# Interface edits in a nanobody designed against a bacterial CARDB domain-containing protein

A proline set in a beta strand marks the binding site on the target, a bacterial CARDB domain-containing protein. Its ring belongs to a nonpolar patch that adjoins a run of acidic residues. All structures here are modeled, so every effect on binding is a prediction rather than a measurement.

Target sequence: MSATIVFDEQVTFVTDPMNPCAGGDFTVFWQEKNVGEDASTDYQDIFDLDDEGSGDSQSLSCDPLVPGQSAMRSLTFNLPAGDYRMSLVINGSGPIDLGNVIVGECSTAVQQ

Starting nanobody (VHH): EVQLVESGGGLVQAGGSLRLSCVASGITLSRRLTAWYRQPPGNERDWVATIVSDLTQYADSVKGRFTVSRDNAKNTLYLQMNSLEPEDTATYYCWDMREDIWGQGTLVTVSS

Backbone model:
């Protein structure tokens, strides 16, 4: 029986930078926790960004978690301008909808 | 109108194989986050497998036995089920995350 690893809704999901722009790297951060009774093995997360069929999906190899243990995970993306729905698939759990992130044009920083 | 229609279910002996199909209309499946779920008799619906772009994940109970795939030309999602066990008996559903739309399901019965 593998562990039960869940997205930790008590910790704020964030991007860095908070307002990403096209062609620039941005990093998504989330926390997950083993709420099961057994330690996990190594596992995989998938993070997907989708704007009407465009976007990117990445997997992350994750070190095991013991019962009660939390970990912060991160992945870095570089995307064109768009409005991307974020989805997370954590080992042994179905997909989770994390809402949207808007990637704007970098010229918006010039208009301050 | 978005529709998902599953087929390929039936009666099979333990150790056997089946391939399920989910034909989509009203959406194009390529890249989309789609999944198979199953509902055993008298139980709740359980996640089985997810495919998004070229990435896949599986519930622990089916890893190594089931394979999810997609044929973009036919706009069809597949679930190849090998080494079937009586515990795999369930109604199998395909699901599209973006539209939050389910198929009507296809029954798989695995006899011992």
């Amino acid at each position: 029986m593998s562990a039960t690893i869940v997205f930790d809704e008590q910790v704020t999901f964030v991007t860095d930078p908070m307002n990403p722009c096209a062609g620039g790297d941005f990093t998504v951060f989330w926390q997950e926790k083993n709420v099961g009774e057994d330690a996990s093995t190594d596992y995989q997360d998938i993070f997907d960004l989708d704007d009407e069929g465009s976007g990117d999906s990445q997997s992350l190899s994750c070190d095991p978690l013991v019962p009660g243990q939390s970990a912060m995970r991160s992945l870095t993306f570089n995307l064109p301008a768009g409005d991307y729905r974020m989805s997370l698939v954590i080992n042994g759990s179905g997909p989770i909808d994390l809402g949207n992130v808007i990637v704007g044009e970098c010229s918006t920083a010039v208009q301050q | 109108e978005v529709q998902l229609v599953e087929s390929g279910g039936g009666l099979v002996q333990a150790g056997g194989s089946l391939r399920l199909s989910c034909v989509a209309s009203g959406i194009t499946l390529s890249r989309r986050l789609t999944a198979w779920y199953r509902q055993p008799p008298g139980n709740e619906r359980d996640w089985v497998a997810t495919i998004v772009s070229d990435l896949t994940q599986y519930a622990d109970s089916v890893k190594g036995r089931f394979t999810v795939s997609r044929d973009n030309a036919k706009n069809t999602l597949y679930l190849q089920m090998n080494s079937l066990e009586p515990e795999d008996t369930a109604t199998y559903y395909c699901w599209d995350m973006r539209e939050d739309i389910w198929g009507q399901g296809t029954l798989v019965t695995v006899s011992s």

Residues are numbered sequentially along each chain, not by an antibody scheme. In the starting model, the binder's Leu33, Trp47, Thr50, Trp95 and Met97 gather around that proline, target Pro95. The binder's Val52, Leu55 and Gln57 cover target Ile46, while its Arg31 and Arg98 face the target's acidic Asp48, Asp50 and Glu52. Each variant is built on and compared with the working design, the best so far, which is initially the starting nanobody.

## 1. Arg31Tyr

Arg31Tyr, in CDR1, is predicted to be strongly deleterious. The arginine forms salt bridges with target Asp48 and Asp50 and hydrogen bonds with target Ser57 and the Gly53 backbone. With tyrosine, the binder has no reliable modeled position. Losing a positive charge beside the aspartates is a plausible cause at this stage.

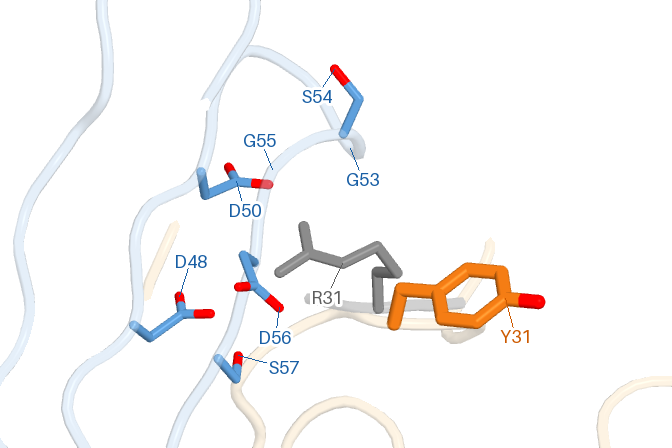
Arg31Tyr near target Asp48, Asp50 and Ser57, with the old side chain in gray, the new one in orange and target residues in blue. Only one of the repeated predictions is pictured each time, with dashes for its possible hydrogen bonds; the text counts only contacts that most of the models share.

## 2. Ser53Thr/Thr56Phe

The CDR2 pair Ser53Thr/Thr56Phe is predicted to be deleterious. Binder Ser53 only grazes target Ser57, and threonine adds just a faint contact with target Asp48. At binder position 56, phenylalanine stays as marginal to target Gln44 and Ile46 as threonine. The added bulk gains little, but the contacts do not explain the decline.

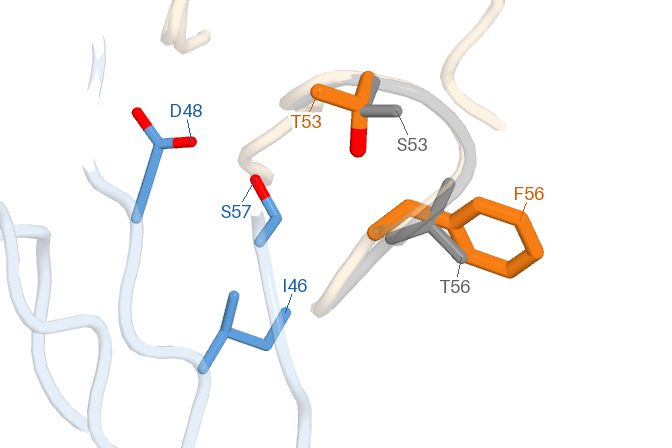
Ser53Thr/Thr56Phe with target Ile46, Asp48 and Ser57.

## 3. Leu55Ile/Arg98Asn

For Leu55Ile/Arg98Asn, the predicted effect is deleterious. In the working design, CDR2 Leu55 rests against target Ile46, Ser57 and Gln58, and CDR3 Arg98 pairs with target Asp50. The variant cannot be placed with confidence, so its contacts are unknown. Either the altered branching or the lost charge could be responsible.

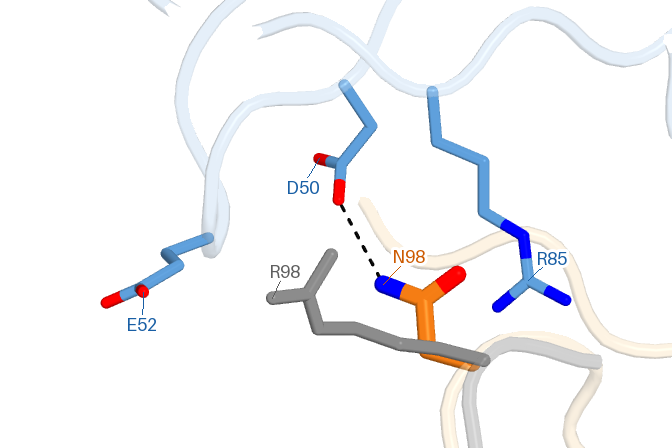
The Arg98Asn edit with target Asp50, Glu52 and Arg85.

## 4. Gln57Glu

Gln57Glu, in CDR2, is predicted to be beneficial and joins the working design. Glutamine hydrogen-bonds to the backbone of target Gln44 and Val89. Glutamate gives up those bonds, keeps the packing against target Ile46 and Val89, and reaches target Asn91. Meanwhile, the backbone of binder Thr56 gains a hydrogen bond to target Gln44. The two side chains are nearly the same shape, so the gain may reflect a small resettling of CDR2.

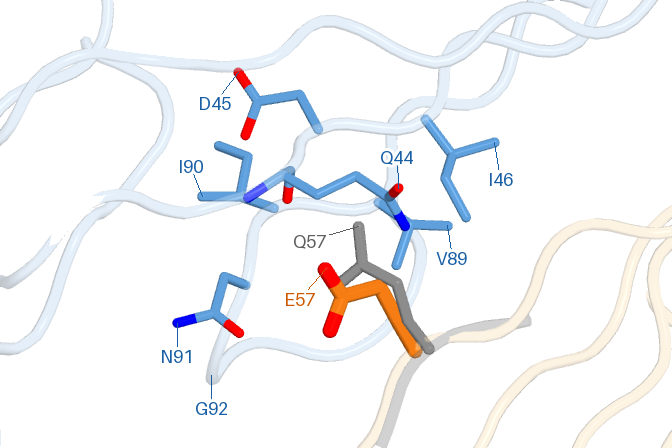
Gln57Glu with target Gln44, Ile46, Val89 and Asn91.

## 5. Ser53Arg

Ser53Arg is predicted to be neutral and is not adopted here. Where serine hardly reaches the target, arginine forms a salt bridge with target Asp48, hydrogen-bonds to Ser57 and the Leu49 backbone, and lies along Gly55 and Asp56. Binder Glu57 loses its packing against target Asn91. A richer set of contacts does not necessarily improve a design.

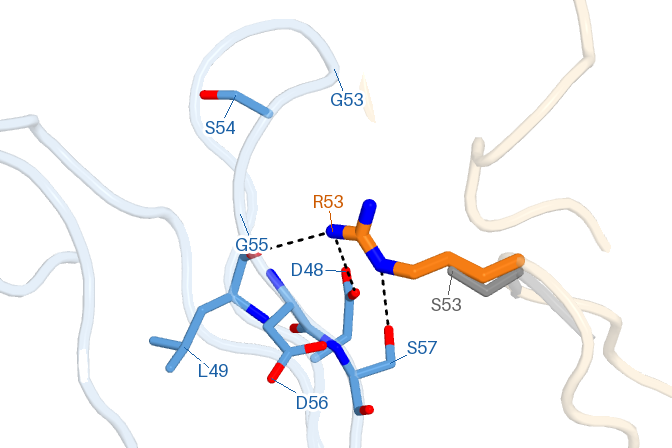
Ser53Arg with target Asp48, Leu49 and Gly55 through Ser57.

## 6. Leu33Ile

In CDR1, Leu33Ile is predicted to be deleterious. Isoleucine keeps leucine's contact with target Pro95 and also presses on target Asp48. Elsewhere, the CDR3 backbone gains hydrogen bonds to target Arg85, but binder Arg98 loses its links to target Glu52 and the Asp50 backbone. Those losses, or a nonpolar group crowding a carboxylate, may outweigh the gains.

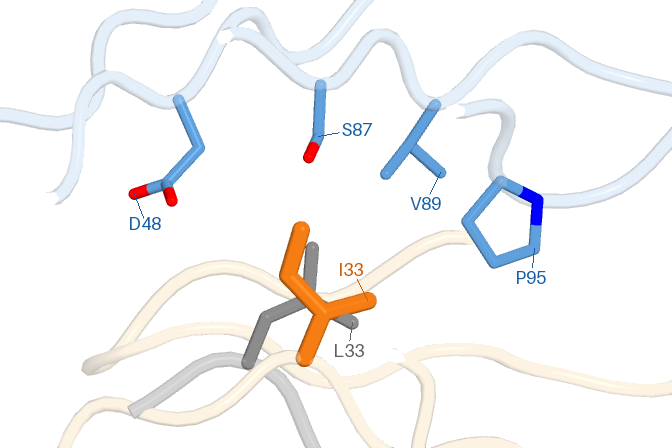
Leu33Ile with target Asp48, Ser87, Val89 and Pro95.

## 7. Met97Lys

The CDR3 edit Met97Lys is predicted to be beneficial and is carried forward. Methionine lies against target Ser87, Pro95, Ile96 and Asp97. Lysine gives up the proline and isoleucine contacts but adds a hydrogen bond to target Ser87 and a salt bridge with target Asp97. These polar partners appear to suit an amine well enough to offset the nearby positive charge of target Arg85. Binder Thr50 also gains packing against target Val89.

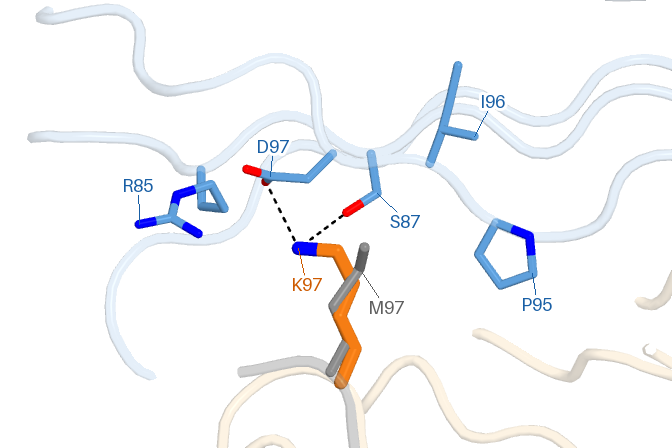
Met97Lys with target Arg85, Ser87, Pro95 and Asp97.

## 8. Lys97Phe

At the same position, Lys97Phe is predicted to be deleterious. The ring contacts target Arg85, Ser87 and Asp97 but cannot supply lysine's hydrogen bond or salt bridge. Both methionine and phenylalanine fall short of lysine, which suggests that polar pairing matters more here than nonpolar coverage.

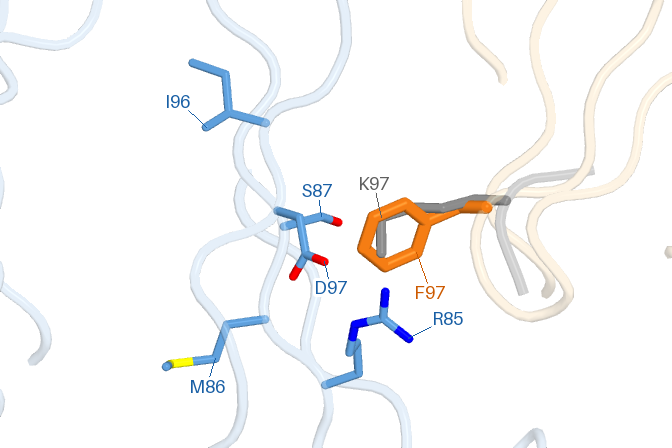
Lys97Phe with target Arg85, Ser87 and Asp97.

## 9. Arg31Glu

A strongly deleterious effect is predicted for Arg31Glu. In the current working design, binder Arg31 only skims the target from Gly53 to Asp56, and glutamate just brushes target Gly53. Such light contacts do not account for so large a change. Longer-range repulsion from the target's acidic residues is a reasonable inference.

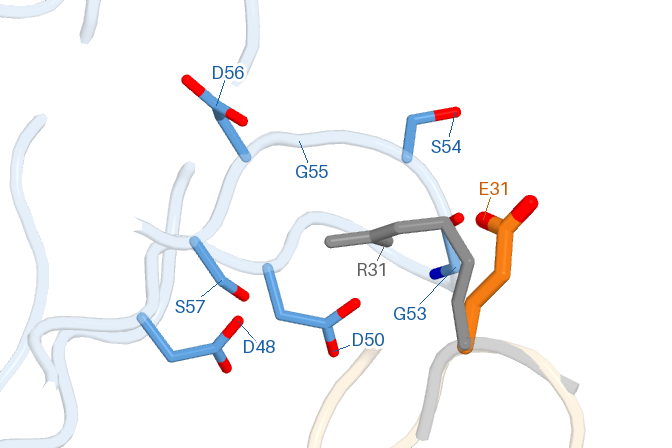
Arg31Glu with target Asp48, Asp50 and Gly53 through Ser57.

## 10. Leu55Met/Thr56Ile

Together, Leu55Met/Thr56Ile are predicted to be deleterious. Methionine covers the same target residues as leucine: Ile46, Ser57, Gln58 and Ser59. With isoleucine at binder position 56, the backbone hydrogen bond to target Gln44 disappears. A small shift of CDR2 may be the cost, though neither edit is tested alone.

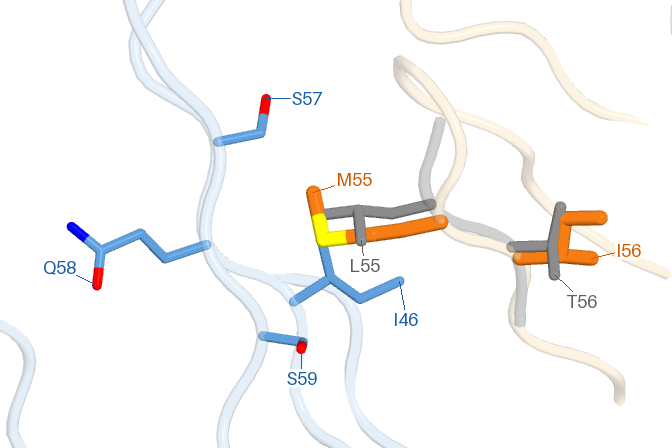
Leu55Met/Thr56Ile with target Ile46, Ser57, Gln58 and Ser59.

## 11. Arg31Glu/Ser53Met

Arg31Glu/Ser53Met is predicted to be strongly deleterious. Methionine adds packing against target Asp56 and Ser57, while glutamate again makes only glancing contact with target Gly53. The outcome resembles that of Arg31Glu alone, so the charge reversal probably dominates, and the extra packing does not rescue it.

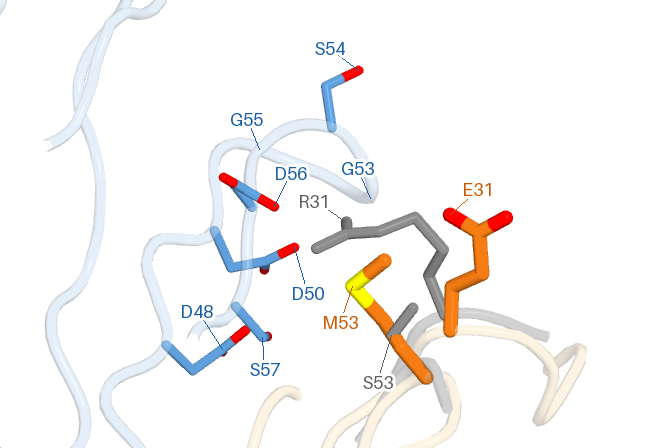
Arg31Glu/Ser53Met with target Asp48, Asp50, Gly53, Asp56 and Ser57.

## 12. Leu33Asn

The predicted effect of Leu33Asn is deleterious. Asparagine trades leucine's contact with target Pro95 for a hydrogen bond to target Ser87. Binder Lys97 then loses its own bond to that serine and its packing against target Asp97. The amide seems to compete with a neighbor for the same partner. Since isoleucine also falls short, both leucine's shape and its nonpolar character may count.

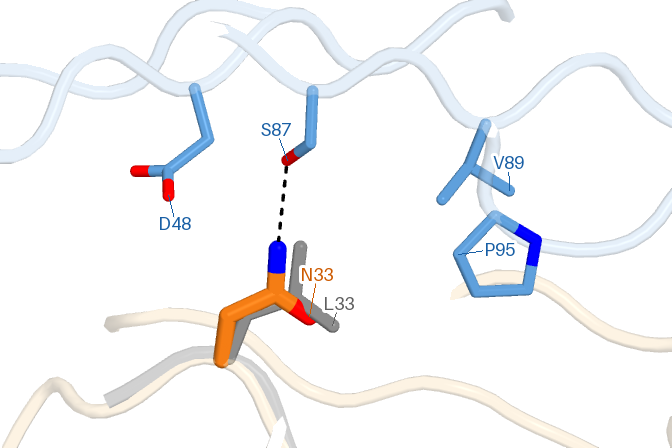
Leu33Asn with target Asp48, Ser87, Val89 and Pro95.

## 13. Thr34Leu/Ser53Arg

Thr34Leu/Ser53Arg is predicted to be beneficial, and both edits enter the working design. Binder Arg53 again replaces a marginal serine contact with a salt bridge to target Asp48, hydrogen bonds to target Ser57 and the Leu49 backbone, and packing along target Gly55 to Ser57. Position 34, in CDR1, makes no consistent target contact with either side chain.

Ser53Arg alone is neutral in variant 5, so it cannot simply take the credit. Leu34 may help from within the nanobody, or the arginine may be worth more now that binder Lys97 is present.

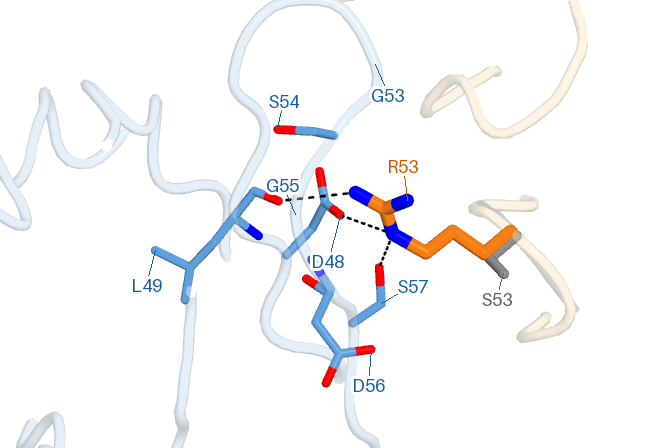
The Ser53Arg edit with target Asp48, Leu49, Gly55, Asp56 and Ser57.

## 14. Asp54Gly

Asp54Gly, in CDR2, is predicted to be neutral, leaving the working design unchanged. Neither residue is in steady contact with the target. The side chain appears to contribute little, even though removing it takes a negative charge off the binder.

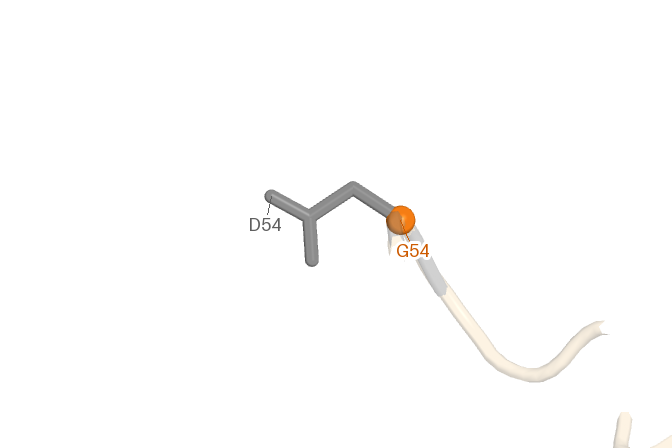
Asp54Gly, with no target residue close enough to be drawn.

## 15. Arg31Gly

For Arg31Gly, the prediction is neutral, and arginine is retained. Glycine loses a hydrogen bond to the backbone of target Gly53 and scarcely meets target Asp50, while binder Thr50 gains contact with target Pro95. With binder Arg53 now paired to target Asp48, the charge at position 31 may be dispensable. The tyrosine and glutamate variants lack that support, and they also introduce a bulky ring or a negative charge.

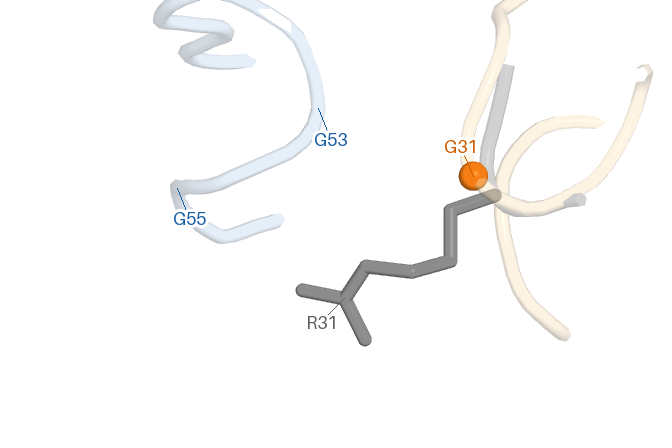
Arg31Gly with target Gly53 and Gly55.

## 16. Val52Asp

The CDR2 edit Val52Asp is predicted to be neutral and is not kept. Valine sits against target Asp48 and Ser57, whereas aspartate contacts target Ile46 and Asp48, bringing like charges together. Binder Arg53 also loses its salt bridge to target Asp48, its bond to the Leu49 backbone and its packing on Gly55. These changes look unfavorable, and the contacts do not explain why they are tolerated.

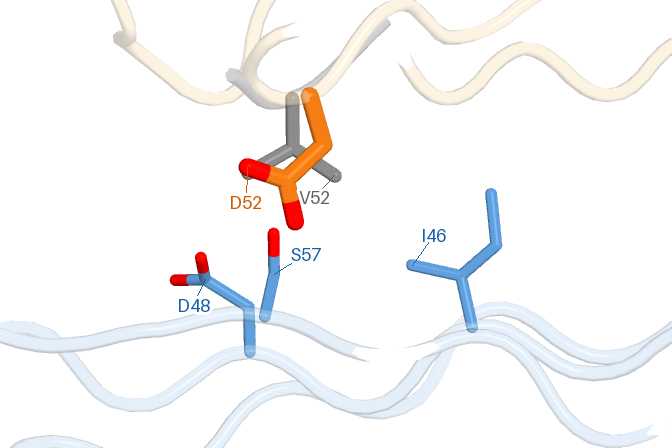
Val52Asp with target Ile46, Asp48 and Ser57.

## 17. Arg98Lys

Arg98Lys is predicted to be neutral, so the working design keeps arginine. Arginine pairs with target Asp50 and leans on target Glu52. Lysine instead forms a salt bridge with Glu52, while binder Arg53 picks up Asp50. The acidic patch seems to accept more than one arrangement of positive partners.

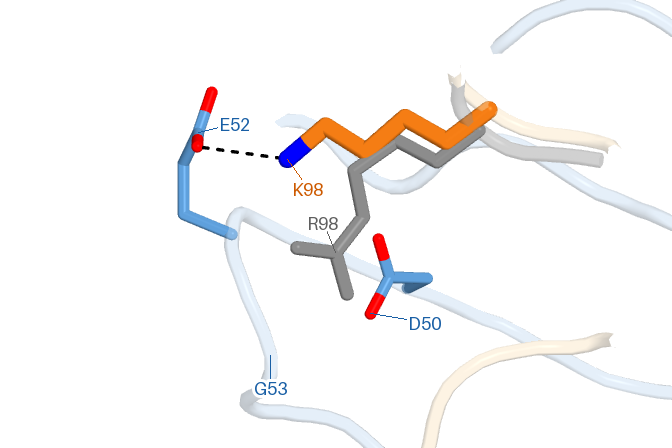
Arg98Lys with target Asp50, Glu52 and Gly53.

## 18. Thr50Asn/Leu55Ile

In CDR2, Thr50Asn/Leu55Ile is predicted to be strongly deleterious. Binder Thr50 ordinarily contacts target Val89, and binder Leu55 covers target Ile46, Ser57 and Gln58. The variant yields no dependable model of the complex. Disturbed packing over the nonpolar patch is a possible cause. Leu55Ile also appears in variant 3, which is similarly hard to place, but it is never isolated.

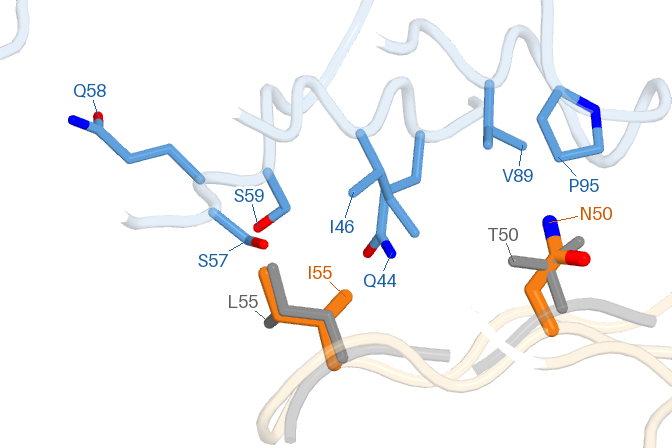
Thr50Asn/Leu55Ile with target Ile46, Ser57, Gln58, Val89 and Pro95.

## 19. Arg53Ser/Arg98Lys

Arg53Ser/Arg98Lys is predicted to be deleterious. Serine gives up the arginine's interactions with target Asp48, Leu49, Gly55 and Asp56, leaving a slight touch on Ser57. Binder Lys98 again pairs with target Glu52. Because Arg98Lys alone is neutral on the same working design, the decline points to the loss of Arg53, which in variant 17 also takes over the pairing with target Asp50.

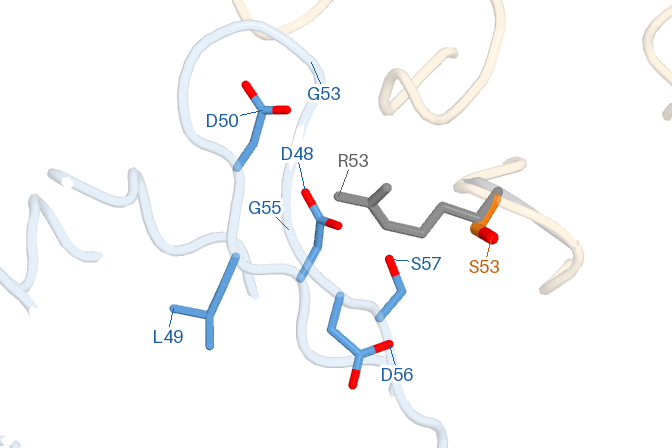
The Arg53Ser edit with target Asp48, Leu49, Asp50 and Ser57.

## The final design and what the target favors

The best design overall is variant 13, which carries Thr34Leu/Ser53Arg/Gln57Glu/Met97Lys. It is predicted to be a large improvement on the starting nanobody, and its interface is modeled with confidence.

Final sequence: EVQLVESGGGLVQAGGSLRLSCVASGITLSRRLLAWYRQPPGNERDWVATIVRDLTEYADSVKGRFTVSRDNAKNTLYLQMNSLEPEDTATYYCWDKREDIWGQGTLVTVSS

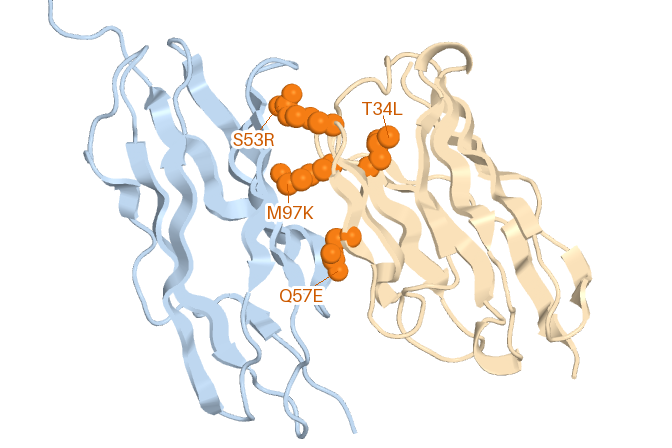
The whole final complex, with the target in pale blue, the binder in pale orange and the side chains that differ from the start as orange spheres.

Over the target's nonpolar patch, the predictions favor keeping the original packing. Binder Leu33, Trp47 and Trp95 meet target Pro95, binder Thr50 meets target Val89, and binder Leu55 meets target Ile46. Leucine is preferred to isoleucine or asparagine at position 33. The evidence for positions 50 and 55 comes only from paired edits, and the tryptophans are untested.

Around that patch, the predictions favor long, positive side chains facing the target's acids. Binder position 97 does best with lysine, which reaches target Ser87 and Asp97. Position 98 accepts arginine or lysine near target Asp50 and Glu52. Arginine at position 53, facing target Asp48, is favored in the design that also carries Leu34 and Lys97. Positive charge is not a universal preference, since binder position 57 does better with glutamate than glutamine, and in the final model it joins binder Asp60 in hydrogen-bonding to target Asn91.

The predictions argue against glutamate or tyrosine at binder position 31, although glycine is tolerated there with Arg53 present. They also disfavor nonpolar side chains at position 97 and the paired edits that enlarge Thr56. Across these variants, added contact alone is a poor guide, and each new side chain is best judged by its chemical match to the target and by what its neighbors give up.